Mutating a nanobody against a Vibrio transcriptional regulator

The surface this nanobody covers is one face of a helix, together with a neighbouring strand, its loop and the end of another helix. It belongs to a helix-turn-helix transcriptional regulator from Vibrio.

Target sequence: MDRFLKISAVPNHLAISKPTLYRWIAQGKFISPIVFGGNTSIIKESELKEYMSRVVAGENRQTITADIEMKRTKKLLAATH

Starting nanobody: EVQLVESGGGLVQPGRSLTLSCAASGFTLSGRHMGWYRQAPGKQRELVAAIVRFGTNYADSVKGRFTISRDNAKNSIYLQMNSLRPEDTALYYCAANNEFKFGFQYWGQGTQVTVSS

Every structure and binding change here is computed rather than measured. Each mutant is built on the best design so far, called the working design, and compared with it. Mutations are always in the nanobody, whose binding loops are CDR1, CDR2 and CDR3.

1. Q: Is F102K predicted to improve on the starting design? A: No, it is a large step backward. In CDR3, Phe102 rests against target Ser32, Ile34, Glu69 and Arg72, and its backbone hydrogen-bonds to that of target Pro33. Lysine leaves no reliable binding pose, perhaps because a flexible, positive chain replaces a ring beside an arginine.

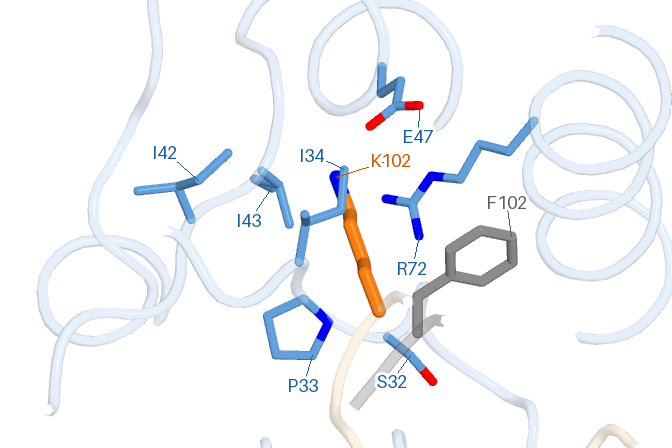
F102K overlaid on the earlier pose near target Ile34 and Arg72, with the old side chain gray, the new orange and target residues blue. Throughout, dashed lines are the polar contacts of just the one model drawn; a bond that most other predictions lack is treated as absent in the text.

2. Q: Is the binder improved by F102N? A: It appears not; predicted binding worsens sharply. The nanobody cannot be placed with confidence. Asparagine is small, polar and neutral, suggesting that losing the ring matters even without added charge.

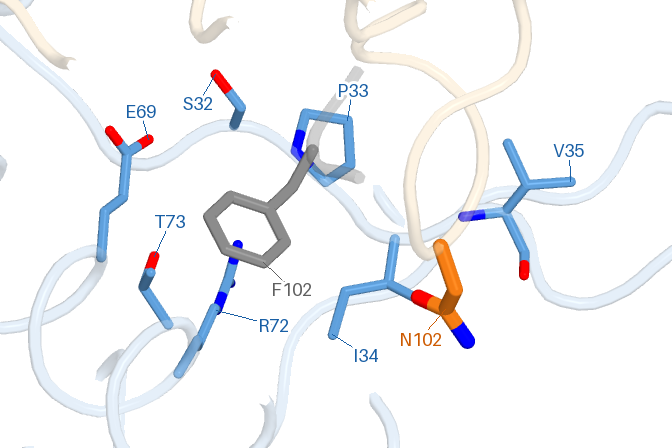
F102N on the earlier pose, near target Ile34 and Arg72.

3. Q: In which direction does R53Y/N57Y push binding? A: Far downward, by prediction. In CDR2, Arg53 salt-bridges target Glu69 and hydrogen-bonds to target Ser32 and the Ile25 backbone, while the binder's Asn57 meets target Leu77. The mutant has no dependable pose. Tyrosine cannot supply that salt bridge, though either mutation could be responsible.

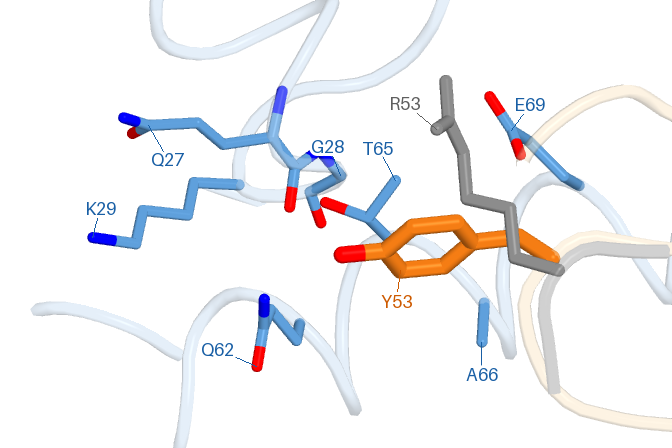
R53Y on the earlier pose, near target Gly28 and Glu69.

4. Q: Does H33Q/F54K/F102D favour or disfavour binding? A: It strongly disfavours modelled binding, leaving no convincing complex. The binder's His33 and Phe54 have no steady target contacts beforehand, so putting a charge in place of its well-packed Phe102 is the likeliest cause.

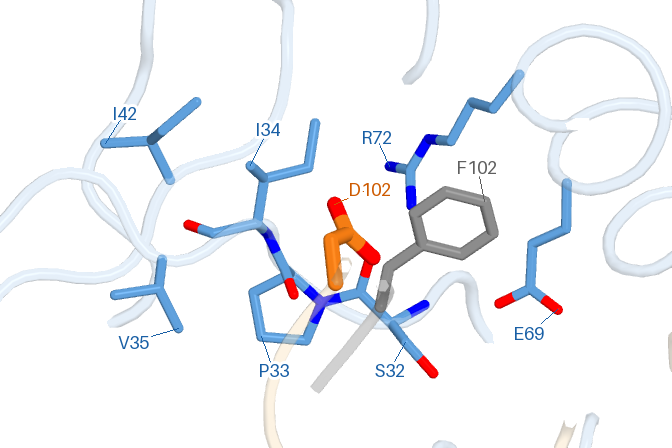
F102D on the earlier pose, near target Ile34 and Glu69.

5. Q: Does V52N make a better binder? A: Yes, it is predicted to, and it joins the working design. The binder's Val52 lies against target Thr73, whereas the more polar asparagine has no steady partner. The contacts do not explain the gain.

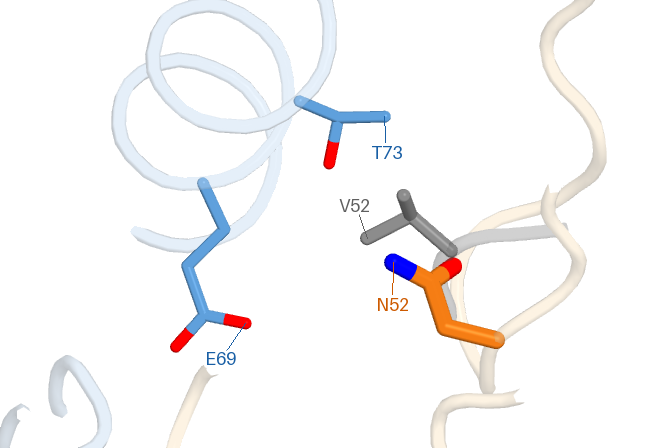
V52N beside target Glu69 and Thr73.

6. Q: Is N57T/Y58W/K101I expected to beat the working design? A: No, it is roughly equal and is not kept. Binder position 57 trades target Thr73 for Met70 and Leu77, while either ring at 58 only grazes target Leu77. The binder's Lys101 contacts target Val35 and hydrogen-bonds to Ser41; isoleucine merely brushes them. Gains and losses may cancel.

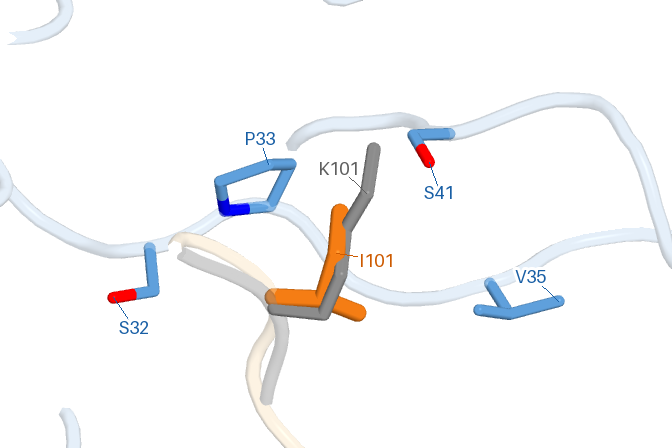
K101I beside target Val35 and Ser41.

7. Q: Does F54Y/F100I improve the binder? A: Apparently not; computed binding worsens. The binder's Phe54 now touches target Gly28, Thr65 and Ala66, but tyrosine keeps only Ala66. Isoleucine at 100 loses target Tyr22 and Ile25, keeps Ala26 and adds a backbone hydrogen bond to Ser32. The binder's Gln105 also leaves target Val35. Thinner packing plausibly explains the decline.

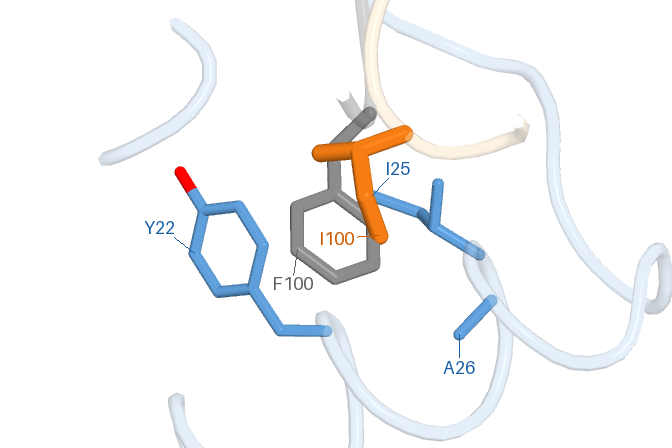
F100I beside target Tyr22, Ile25 and Ala26.

8. Q: Which way does R53A move binding? A: Steeply downward in the prediction, with no trustworthy pose. In this working design, Arg53 only skims target Ile25, Gly28, Phe30, Ser32 and Glu69. Its reach or charge seems to matter more than those light contacts suggest.

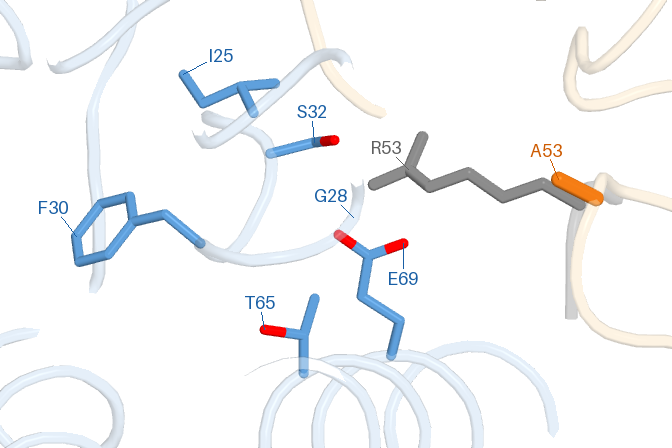
R53A on the earlier pose, near target Ser32 and Glu69.

9. Q: Does A50D/F102H help or hinder binding? A: It greatly hinders predicted binding, and placement becomes uncertain. Aspartate brings charge where the binder's Ala50 just reaches target Thr73. Histidine puts a smaller, polar ring where phenylalanine meets target Ile34 and Leu76. Either could be costly to bury.

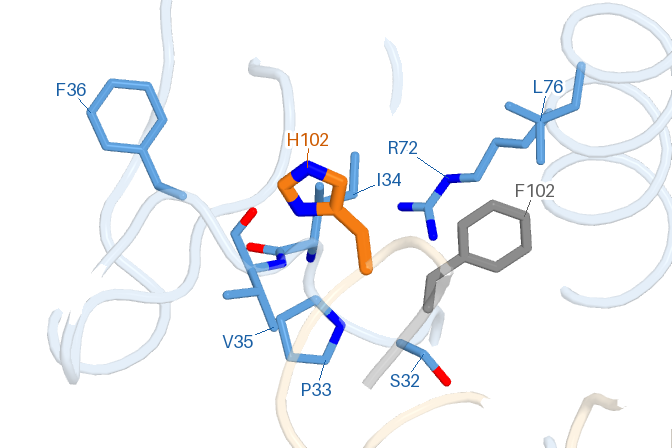
F102H on the earlier pose, near target Ile34 and Leu76.

10. Q: Does Y58W alone make a better binder? A: No, it is predicted to be about the same and is set aside. Both rings hardly reach target Leu77, so the larger one probably has little to grip.

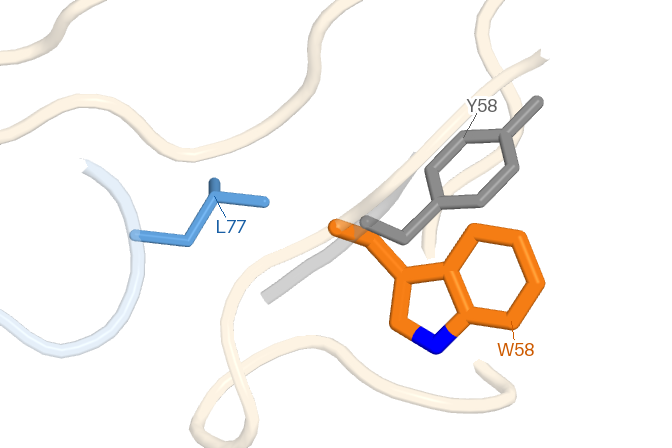
Y58W beside target Leu77.

11. Q: Is F54Y/F100P/Q105G a predicted improvement? A: No, it is a major setback, with no credible pose. The binder's Phe54 had covered target Gly28, Thr65 and Ala66; its Phe100, target Tyr22, Ile25 and Ala26; and its Gln105, target Val35. Besides removing packing, rigid proline and flexible glycine might reshape CDR3.

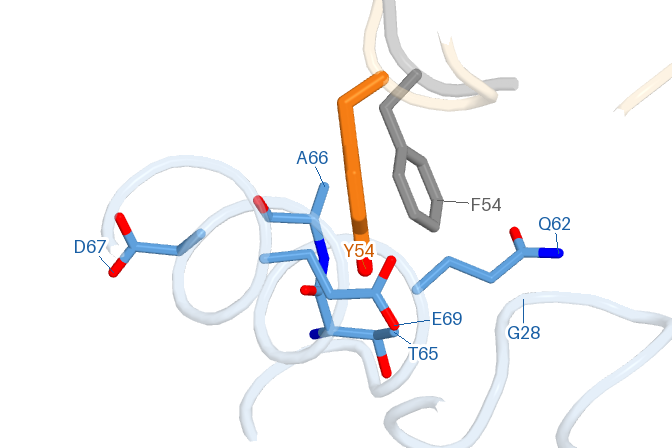
F54Y on the earlier pose, near target Thr65 and Ala66.

12. Q: Is the nanobody improved by F54L/F104L? A: It seems not; modelled binding falls heavily, and no clear pose emerges. Leucine stays hydrophobic but lacks the flat ring that binder Phe54 sets against target Thr65 and Ala66. Binder Phe104 only brushes target Leu76, though it might also support its own loop.

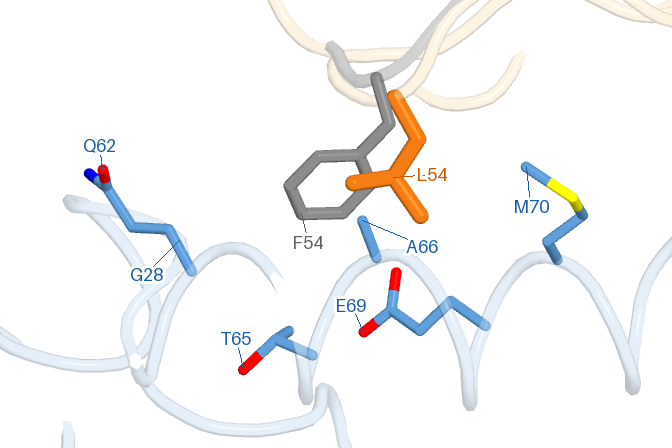
F54L on the earlier pose, near target Thr65 and Ala66.

13. Q: Where does H33L/F102Y push binding? A: Upward, by prediction, and both mutations are carried forward. Tyrosine keeps a ring against target Ile34 and Arg72, hydrogen-bonds to Thr73 and extends the backbone pairing to Val35, although contact with Leu76 goes. In CDR1, leucine loses histidine's faint touch on target Thr73. The binder's Arg53 gains a hydrogen bond to the target's Phe30 backbone. Neither mutation can be credited alone.

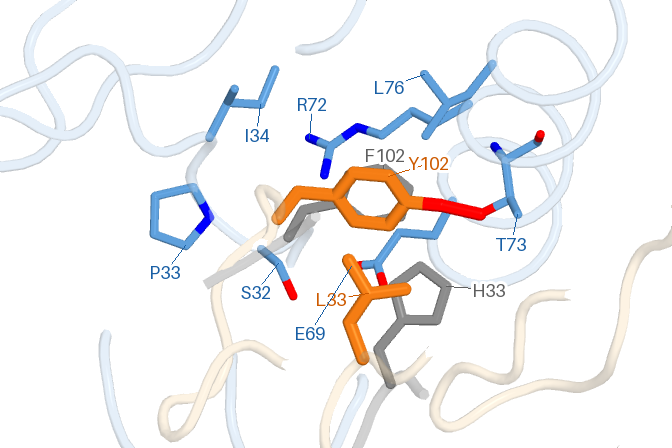
H33L/F102Y with target Ile34, Arg72 and Thr73.

14. Q: Does N98P/F100L/Y102F favour or disfavour binding? A: It strongly favours predicted binding and becomes the working design. The restored Phe102 gives up the hydrogen bonds to target Thr73 but regains Leu76. The binder's Leu100 touches lightly, as its predecessor did, and position 98 still has no steady contact, though proline may stiffen CDR3. Its Asn57 gains hydrogen bonds to target Thr73 and the Met70 backbone. The benefit may come from a broader resettling.

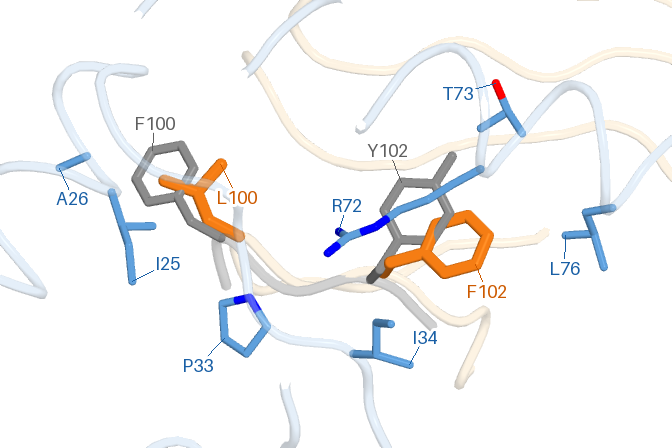
F100L/Y102F with target Ala26, Ile34 and Leu76.

15. Q: Does L33T/R53H make a better binder? A: No, a far worse one is predicted, without a reliable pose. The binder's Leu33 scarcely meets target Thr73, but its Arg53 bonds to the target's Ile25 and Phe30 backbones and pairs with Glu69. Histidine, shorter and mostly neutral, probably cannot span those partners.

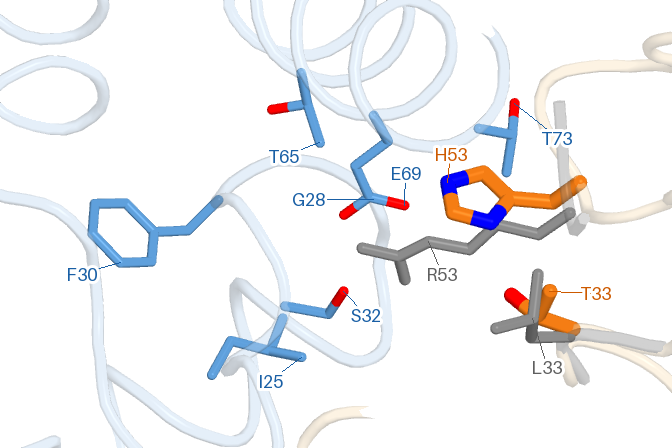
L33T/R53H on the earlier pose, near target Phe30, Glu69 and Thr73.

16. Q: Is F54W predicted to surpass the working design? A: No, they are about level, so phenylalanine stays. Tryptophan keeps target Thr65, Ala66, Glu69 and Met70, adds Gly28 and Gln62, and hydrogen-bonds to Glu69. The binder's Asn52 loses its bond to that glutamate's backbone, possibly offsetting the extra contact.

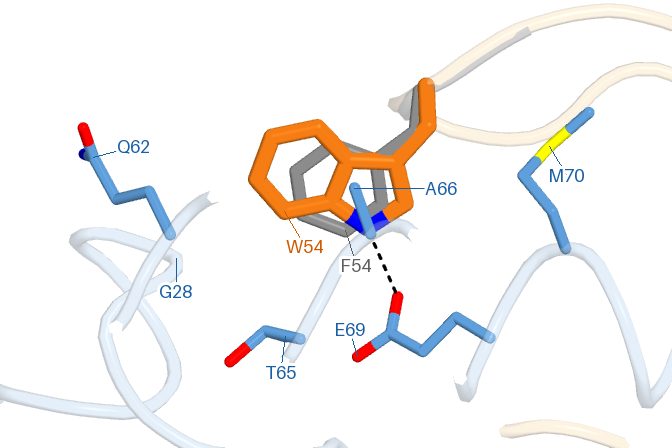
F54W beside target Gln62, Glu69 and Met70.

17. Q: Is the binder improved by N52I/K101T/F102M? A: It appears not; expected binding drops steeply. Isoleucine swaps the hydrogen bond to target Glu69 for packing, and threonine loses lysine's bond to target Ser41. Methionine preserves the backbone pairing and contact with target Arg72, but sheds Ile34, Thr73 and Leu76. These losses may add up.

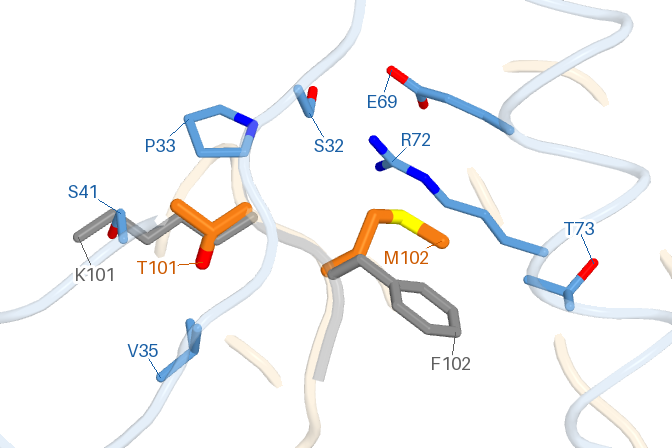
K101T/F102M with target Val35, Ser41 and Arg72.

18. Q: In which direction does A59G/F102M shift binding? A: Downward, as computed. Glycine loses alanine's contact with target His81 and only grazes Leu77. Methionine retains just target Ile34, without the backbone pairing, and the binder's Lys101 loses its bond to target Ser41. A flexible chain again seems a poor substitute for the ring, though F102M is never tested alone.

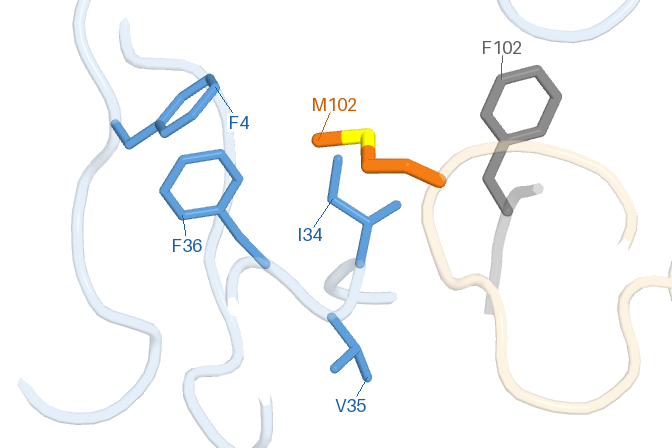
F102M near target Ile34 and Val35, with the old binder laid onto the new pose.

The best design overall is mutant 14, predicted to bind far better than the start. It carries H33L/V52N/N98P/F100L, with position 102 back to phenylalanine.

Final nanobody: EVQLVESGGGLVQPGRSLTLSCAASGFTLSGRLMGWYRQAPGKQRELVAAINRFGTNYADSVKGRFTISRDNAKNSIYLQMNSLRPEDTALYYCAANPELKFGFQYWGQGTQVTVSS

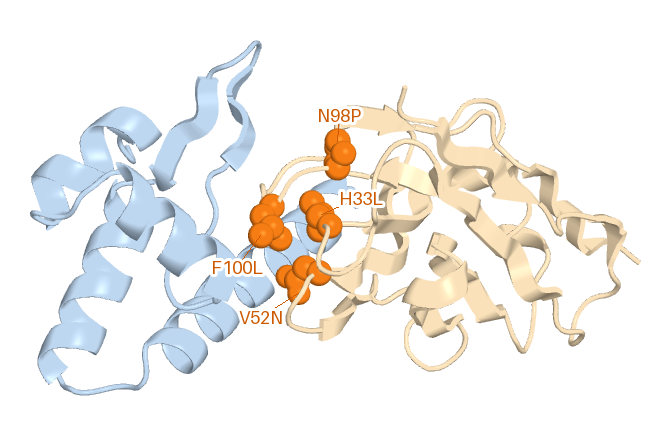
The final complex, with the target pale blue, the binder pale orange and side chains that differ from the start as orange spheres.

So what does this target want? The predictions favour phenylalanine or tyrosine at binder position 102, lying against target Ile34, Arg72 and Thr73 while its backbone pairs with target Pro33 and Val35. They favour arginine at binder position 53, linking target Glu69 to the Ile25 and Phe30 backbones. At binder position 54, phenylalanine and tryptophan cover the helix about equally well.

Around that core, the binder's Asn52, Asn57 and Lys101 supply hydrogen bonds, and its framework residues Glu46 and Leu47 meet the target between Leu76 and His81. The binder's Leu33, Pro98 and Leu100 belong to favoured combinations despite making little direct contact.

The predictions argue against charged or small polar residues at binder position 102 and against replacing its Arg53. Less directly, they discourage methionine or histidine at 102 and removing the rings at 54 and 104 together. Extra bulk at binder position 54 or 58 brings no expected gain.